Scientist: The target is a DUF3291 domain-containing protein, with this sequence: MKFYISITGLDLIAFYHAPKFWMHAIPSMTQARSSEGNISADGNTIQGTHHTLSVWKDRNSMLNYLRKGSHGKAMKIFDDIATGKVYGYESDTIPTWKEARELYDKHGRVIGKAARDAKRKQQEQKAEQNLDNKTSIEQSS

The starting minibinder is: MTDEEKEELADGYAAPLVMYVRSGGSPEEVRELMTSFLSYVVERTKDDPELGEKLPRLIRSAFLRKLREERNQ

Predicted starting complex, target first:
Amino acid sequence: MKFYISITGLDLIAFYHAPKFWMHAIPSMTQARSSEGNISADGNTIQGTHHTLSVWKDRNSMLNYLRKGSHGKAMKIFDDIATGKVYGYESDTIPTWKEARELYDKHGRVIGKAARDAKRKQQEQKAEQNLDNKTSIEQSS
Amino acid sequence: MTDEEKEELADGYAAPLVMYVRSGGSPEEVRELMTSFLSYVVERTKDDPELGEKLPRLIRSAFLRKLREERNQ
């Protein structure tokens, strides 16, 4: 039997955002634990990063939880106060926190505002580069 | 950080702990959350020893005060 393992991490932009983070994160974790298909959900702050480790019967169960309103609201709020990464995978075993942190560090994918900002900056650089190329071609011709 | 800002921040930290008590959180779970909150504060204030000493005390005081106020109302 395989589990679906979800590992997340949030780095608060400043430590004084933690009350707002905890005010929304605690209810979100409570919702996860009561969601269909959840086996466990736990939090741990490691070296200043606020991690979650949740275990689900399958990936669809985890995705249904992510779509729920309480979790969705929390993610919008976290965009303004944190940067985040996620990693999900199938496994026969539940990782320890040490293993979960290692997997997070190695495989974590940036999400949220940081991911959107990186994409936008990339597109702006491409547009600026195309303009510069057009100007150079016209001048040399 | 001003004294007013420190007290407001401490009240902010206390609020989710009080919420968890109200939700039926066990004494053990509440203690674990408090430990996590204070450990995070200590880590993030290690370069400001005055704040690192004062803020944990303010958080504990705010938590106890908020619980007493609810009992009296």

Colleague: Every structure and outcome here is predicted by a model, and none is measured.

Scientist: The first round gives the binder arginine in place of Tyr13, leucine in place of Pro16 and tryptophan in place of Leu55. What happens?

Colleague: On binder helix 1, Tyr13 hydrogen-bonds to the backbone of target Phe15 and lies against Ala18, Pro19 and Trp22, while Pro16 meets target Trp22 and Met23. Leu55, on helix 3, touches target Phe15. Computed binding drops sharply, with no reliable pose to explain why. The starting design remains our template, the best so far.

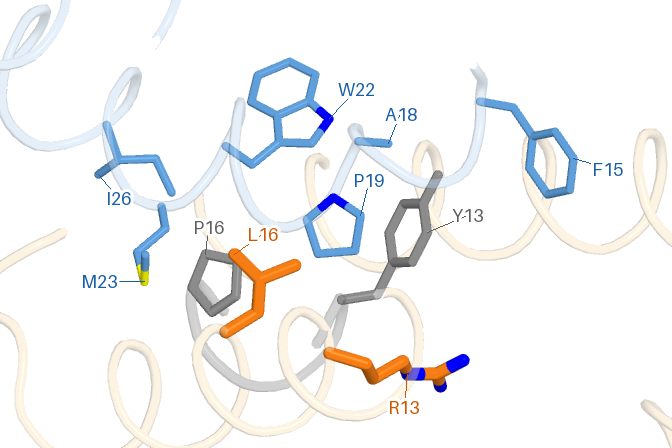
Arginine in place of Tyr13 and leucine in place of Pro16, with old side chains gray, new ones orange and target residues, including Phe15 and Trp22, blue. Each close-up shows one of several predicted models, with close polar atoms joined by dashes; only those that persist from model to model count as bonds in the text.

Scientist: What about leucine in place of Gly12, tryptophan in place of Tyr13 and tyrosine in place of Met19, all on helix 1?

Colleague: Gly12 grazes target Pro19, which Tyr13 also covers, and Met19 rests on target Met23, Ile26 and Pro27. Predicted affinity is far lower, so the template stays. No dependable complex emerges; three larger side chains may crowd this face.

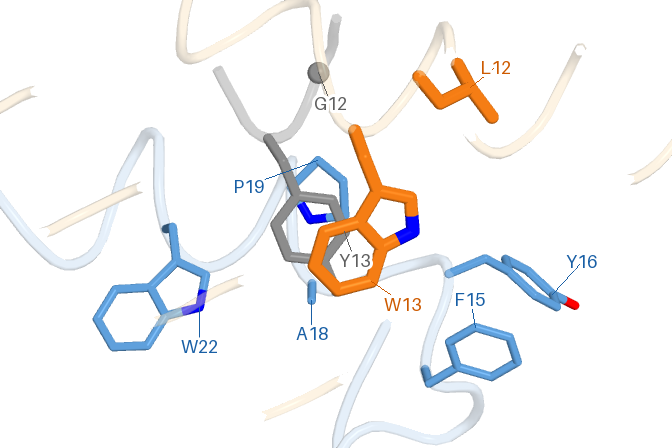
Tryptophan in place of Tyr13 and leucine in place of Gly12, near target Pro19 and Trp22.

Scientist: And tyrosine in place of Pro16, serine in place of Tyr20 and arginine in place of the binder's Thr45?

Colleague: Pro16 and Tyr20 together cover target Trp22, Met23 and Ile26, and Thr45, on helix 2, touches target Phe15. Computed binding goes far down, and all three are dropped. The pose is uncertain, but serine and arginine may suit these nonpolar partners poorly.

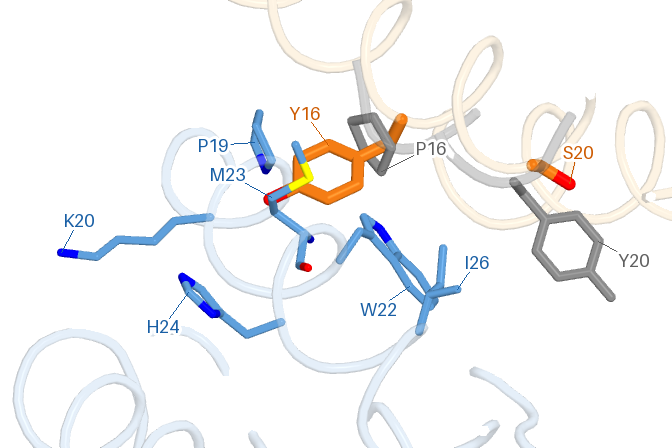
Tyrosine in place of Pro16 and serine in place of Tyr20, overlaid on the template's pose by target Trp22, Met23 and Ile26.

Scientist: Suppose we take phenylalanine in place of Tyr40, tyrosine in place of Arg44 and methionine in place of Leu55?

Colleague: All three originals touch target Phe15, and Tyr40, on helix 2, also reaches target Leu12, Ala18, Gly48 and His50. The result is much lower predicted affinity, so the template holds. Without a trustworthy pose, the cause stays open.

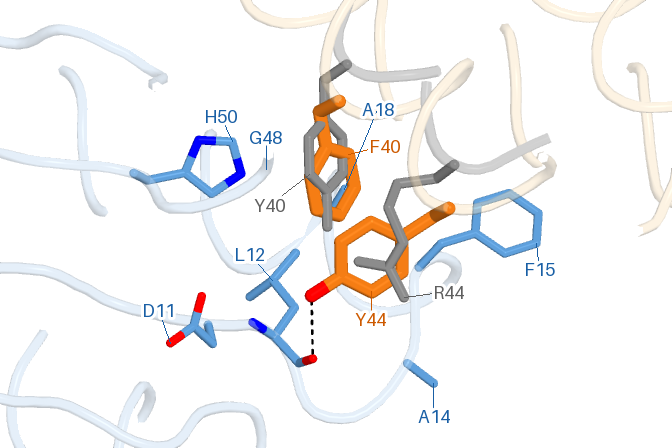
Phenylalanine in place of Tyr40 and tyrosine in place of Arg44, with target Phe15, Gly48 and His50.

Scientist: How about lysine in place of Pro16, phenylalanine in place of Tyr40 and isoleucine in place of binder Thr45?

Colleague: Pro16 sits against target Trp22 and Met23, the others against target Phe15. Computed binding falls steeply, the pose is unresolved, and nothing is kept. Both rounds that remove just the hydroxyl from Tyr40 fare badly, though lysine's charge beside nonpolar residues could also explain this one.

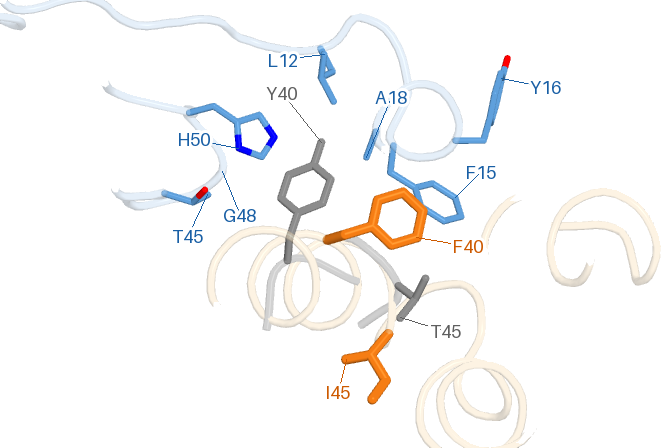
Phenylalanine in place of Tyr40 and isoleucine in place of binder Thr45, overlaid on the template's pose near target Phe15 and His50.

Scientist: What comes of phenylalanine in place of Tyr13, alanine in place of Pro16 and valine in place of Arg44?

Colleague: Tyr13 and Pro16 share target Trp22, and Arg44 leans on target Phe15. Predicted affinity is far below that of the template, which stays. The model cannot place the binder firmly, so no single replacement can be blamed.

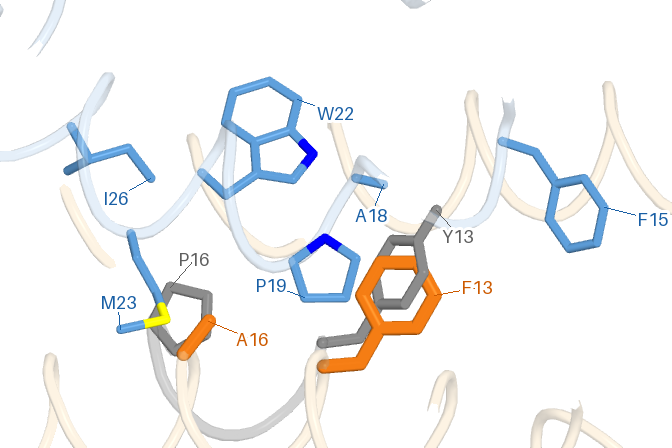
Phenylalanine in place of Tyr13 and alanine in place of Pro16, beside target Pro19, Trp22 and Met23.

Scientist: On helix 2, what about arginine in place of Phe37, methionine in place of Tyr40 and phenylalanine in place of Arg44?

Colleague: Phe37 contacts target Trp22, and the other two adjoin target Phe15. There is a large fall in computed binding, and the set is discarded. No clear pose results, but flexible methionine may be a poor substitute for a flat ring.

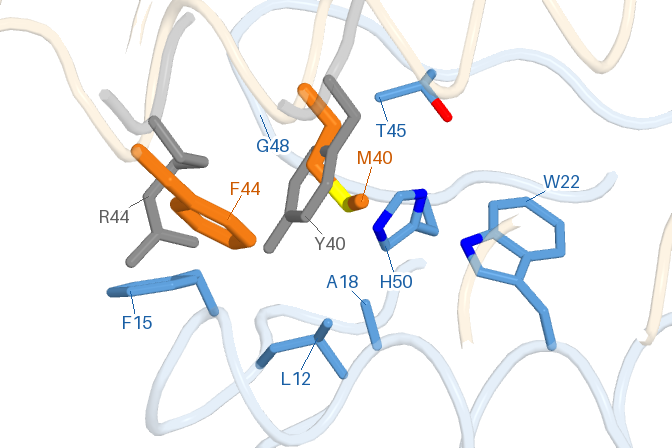
Methionine in place of Tyr40 and phenylalanine in place of Arg44, near target Phe15 and His50.

Scientist: And tyrosine in place of Phe37, isoleucine in place of Tyr40 and aspartate in place of Arg44?

Colleague: The same contacts with target Trp22 and Phe15 are involved. Predicted affinity is much lower, leaving the template unchanged. The placement is doubtful, though branched isoleucine and short aspartate plausibly lack the reach to cover target Phe15.

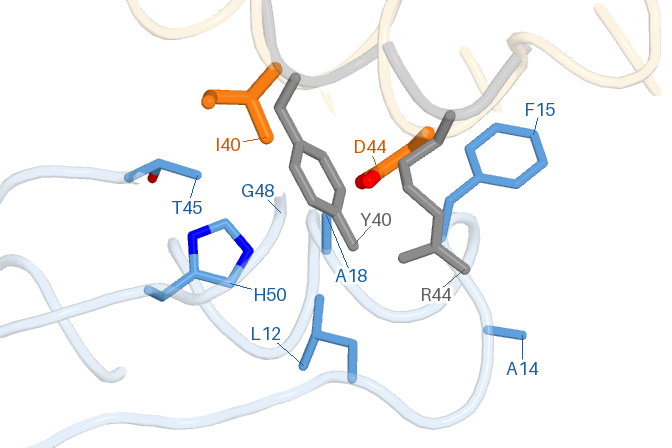
Isoleucine in place of Tyr40 and aspartate in place of Arg44, overlaid on the template's pose by target Phe15 and His50.

Scientist: What happens with valine in place of Leu9, glutamine in place of Tyr13 and lysine in place of Arg44?

Colleague: Leu9, on helix 1, touches target Phe15, Tyr16 and Pro19, and the other two also contact that patch. Computed binding goes down heavily, with no settled pose, so we keep the template. Lost nonpolar coverage is a possible reason.

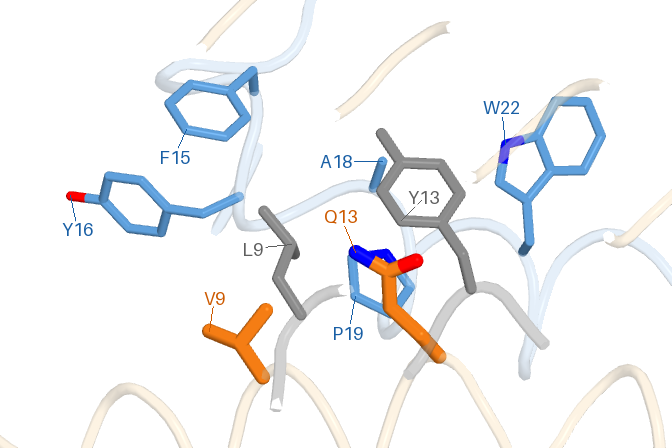
Glutamine in place of Tyr13 and valine in place of Leu9, with target Phe15, Tyr16 and Pro19.

Scientist: And leucine in place of Gly12, phenylalanine in place of Leu33 and tryptophan in place of Tyr40?

Colleague: Gly12 skims target Pro19, Leu33 on helix 2 meets target Ile26, and Tyr40 spans target Phe15, Gly48 and His50. Predicted affinity ends up far lower, and none is retained. The added bulk may not fit, but there is no reliable structure to check.

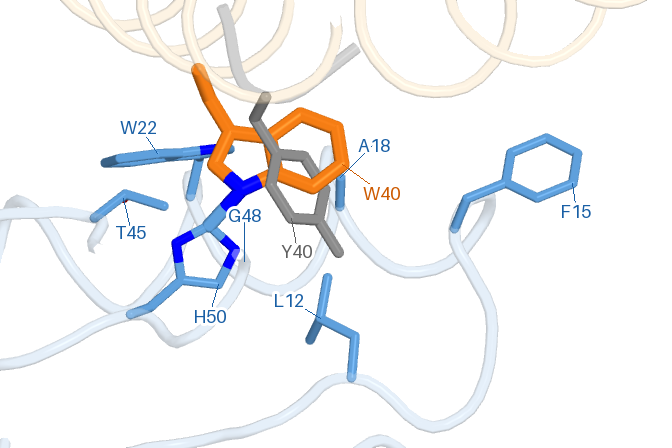
Tryptophan in place of Tyr40, among target Phe15, Gly48 and His50.

Scientist: What about phenylalanine in place of Leu9, alanine in place of Pro16 and glutamine in place of Phe37?

Colleague: Leu9 covers target Phe15, Tyr16 and Pro19, while Pro16 and Phe37 share target Trp22. Computed binding goes up, and this becomes the template. Phe9 and Ala16 keep their predecessors' partners. Gln37 still lies against target Trp22 and now hydrogen-bonds to it and to target Thr45. Binder Tyr20 gains target Met29 and a hydrogen bond to target Arg33, and binder Ser23 reaches target Thr30. Some contacts go, including Tyr13's hydrogen bond. Glutamine's amide may satisfy polar groups that phenylalanine cannot, and alanine may steady helix 1, but their contributions cannot be separated.

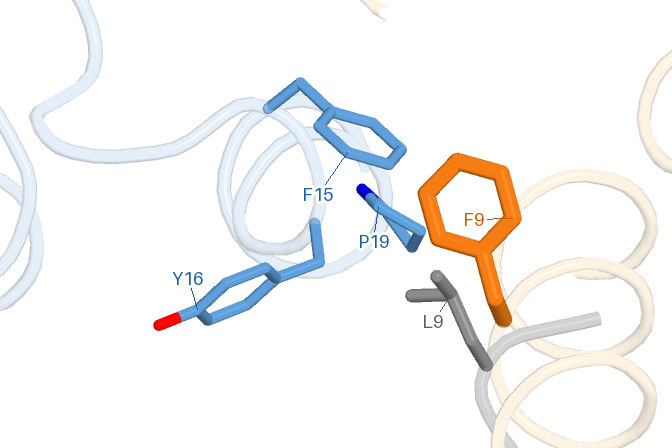
Phenylalanine in place of Leu9, beside target Phe15, Tyr16 and Pro19.

Scientist: What follows from phenylalanine in place of Tyr13, leucine in place of Ala16 and valine in place of Leu55?

Colleague: Tyr13 now touches target Ala18 and Pro19, Ala16 target Trp22 and Met23, and Leu55 target Phe15. Predicted affinity is about the same, so the template stays. The binder shifts: Leu16 adds target Pro19, Phe13 only brushes it, and Val55 has no lasting contact. Binder Glu5 and Glu8 hydrogen-bond to target Tyr16 and His17, respectively, perhaps offsetting packing lost by binder Phe9 and Tyr20.

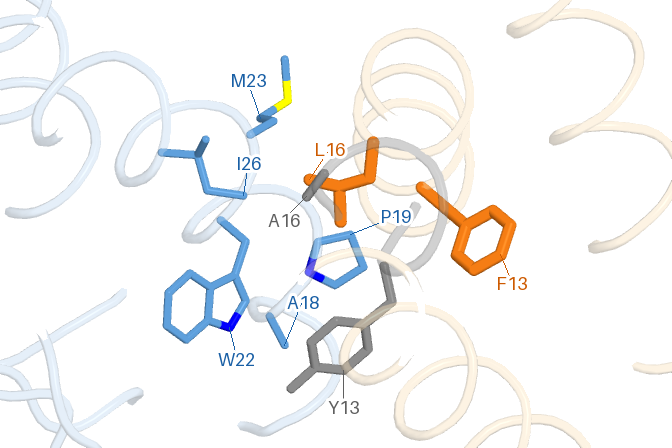
Leucine in place of Ala16 and phenylalanine in place of Tyr13, near target Pro19, Trp22 and Met23.

Scientist: And tyrosine in place of Met19, tyrosine in place of Glu29 and tryptophan in place of Leu33?

Colleague: Met19 lies across target Met23, Ile26 and Pro27. Glu29, on helix 2, forms a salt bridge with target Arg33, near the like charge of target Asp42, and Leu33 touches target Trp22. Computed binding goes down, and the template stands. Trp33 adds target Ile26, but Tyr19 loses target Met23 and Tyr29 hardly reaches target Arg33. That arginine loses both the salt bridge and its hydrogen bond with binder Tyr20, which may outweigh the added packing.

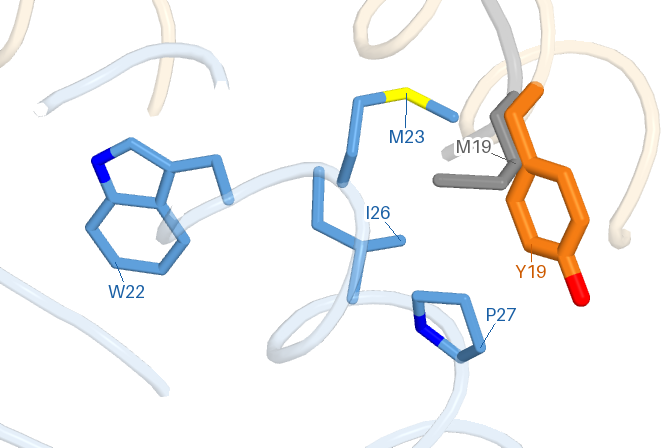
Tyrosine in place of Met19, with target Met23, Ile26 and Pro27.

Scientist: How about methionine in place of Phe9, tryptophan in place of Tyr20 and leucine in place of Ser23, along helix 1?

Colleague: Phe9 covers target Phe15, Tyr16 and Pro19; Tyr20 meets target Ile26, Met29 and Arg33; Ser23 touches target Thr30. Predicted affinity is higher, and all three enter the template. Met9 keeps the same partners, Trp20 holds target Ile26 and Met29 without the hydrogen bond to Arg33, Leu23 settles on target Pro27, and binder Leu33 regains target Ile26. Fuller coverage of this nonpolar patch is a likely reason, though no replacement is isolated.

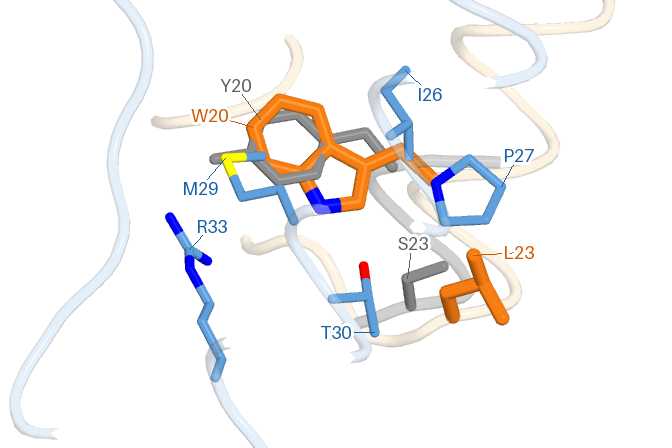
Tryptophan in place of Tyr20 and leucine in place of Ser23, beside target Ile26, Pro27 and Met29.

Scientist: What about glutamine in place of Ala16, aspartate in place of Glu29 and isoleucine in place of Val41?

Colleague: Ala16 faces target Trp22 and Met23, Glu29 pairs with target Arg33, and Val41, on helix 2, has no consistent target partner. Computed binding plunges, so none carries forward. The pose is uncertain; glutamine may bury a polar group, or shorter aspartate may strain the salt bridge.

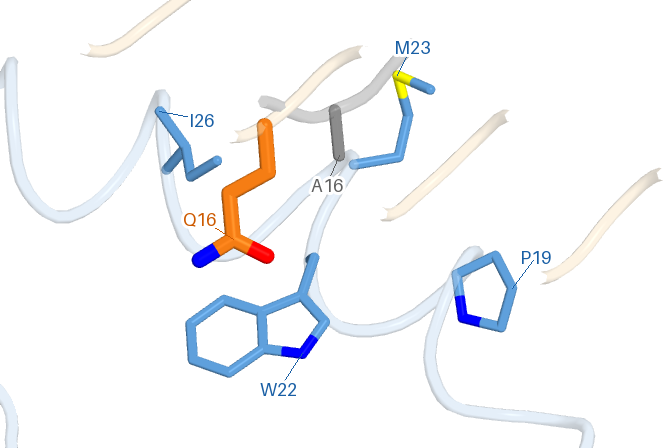
Glutamine in place of Ala16, near target Trp22 and Met23.

Scientist: And alanine in place of Tyr13, aspartate in place of Leu23 and tyrosine in place of Leu33?

Colleague: Tyr13 covers target Ala18 and Pro19, Leu23 target Pro27, and Leu33 target Trp22 and Ile26. Predicted affinity is much lower, with no convincing complex, and the template remains. Removing a ring and putting charge beside a nonpolar patch could both hurt.

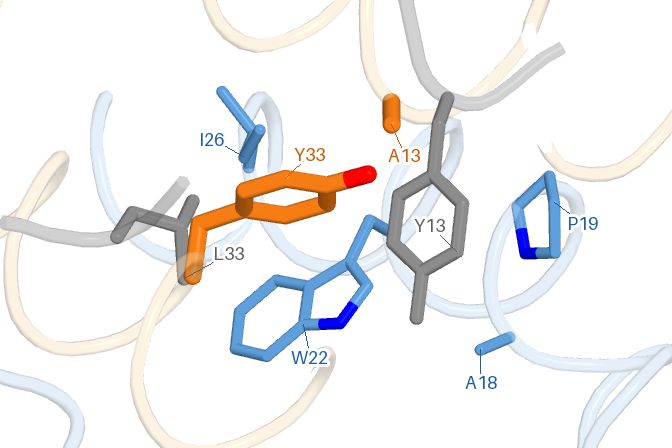
Tyrosine in place of Leu33 and alanine in place of Tyr13, overlaid on the template's pose by target Pro19, Trp22 and Ile26.

Scientist: Suppose we use phenylalanine in place of Met9, arginine in place of Met19 and isoleucine in place of Arg44?

Colleague: Met9 and Arg44 share target Phe15, and Met19 spans target Met23, Ile26 and Pro27. Computed binding goes far down and the pose is unreliable, so the template holds. An earlier template accommodates Phe9, which casts more suspicion on the other two replacements.

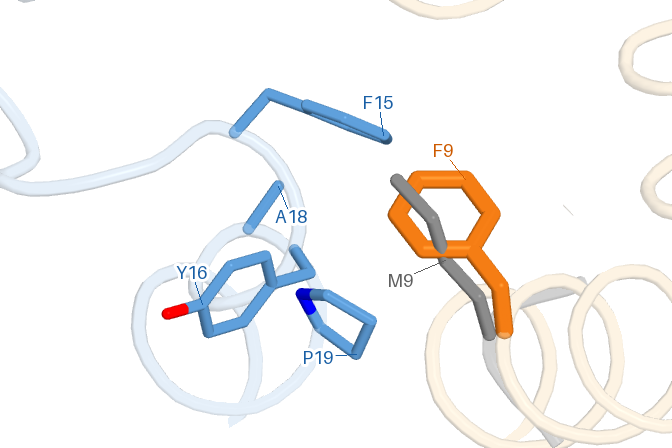
Phenylalanine in place of Met9, with target Phe15, Tyr16 and Pro19.

Scientist: What happens with tyrosine in place of Met1, leucine in place of Gly12 and histidine in place of Tyr40?

Colleague: Met1, in the opening loop, brushes target Phe15, and Gly12 grazes target Pro19 and Met23. Tyr40 contacts target Phe15, Thr45, Gly48 and His50. Predicted affinity is far lower, and the template is kept. No firm pose emerges, but earlier rounds suggest that position 12 or 40 may be responsible.

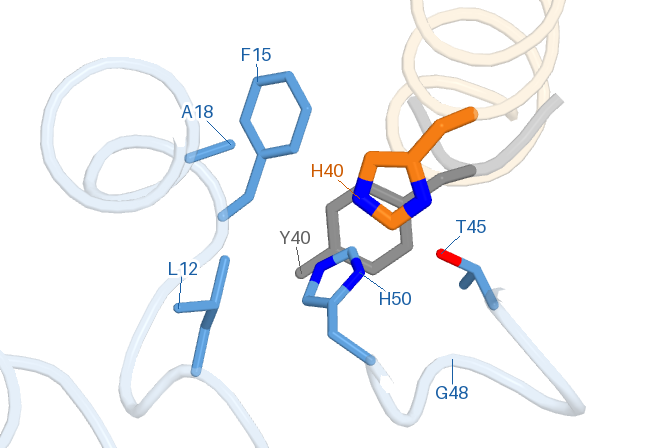
Histidine in place of Tyr40, among target Phe15, Thr45, Gly48 and His50.

Scientist: Which design comes out best overall?

Colleague: The binder carrying Met9, Ala16, Trp20, Leu23 and Gln37. Its predicted affinity is far higher than the starting design's, and its interface is modelled with confidence. Its sequence is: MTDEEKEEMADGYAAALVMWVRLGGSPEEVRELMTSQLSYVVERTKDDPELGEKLPRLIRSAFLRKLREERNQ

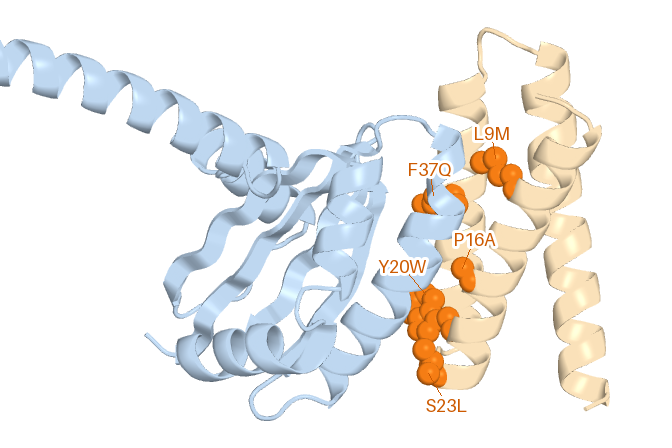
The final complex, with the target pale blue, the binder pale orange and side chains that differ from the start as orange spheres.

Scientist: So what does this target want from a binder?

Colleague: The predictions favor nonpolar coverage of the target's helical surface from Phe15 to Met29. Binder helix 1 supplies methionine or phenylalanine at 9, a ring at 13, alanine at 16, methionine at 19, tryptophan at 20 and leucine at 23. On helix 2, they favor Leu33 against target Trp22 and Ile26, Glu29 pairing with target Arg33, and Gln37 hydrogen-bonding to target Trp22 and Thr45. Binder Tyr40, Arg44, Thr45 and Leu55 surround target Phe15.

They disfavor leucine at 12, polar or charged side chains at 16, 19 and 23, and replacing Tyr40 or Arg44. Since the replacements all come in groups, each preference is an inference from combinations.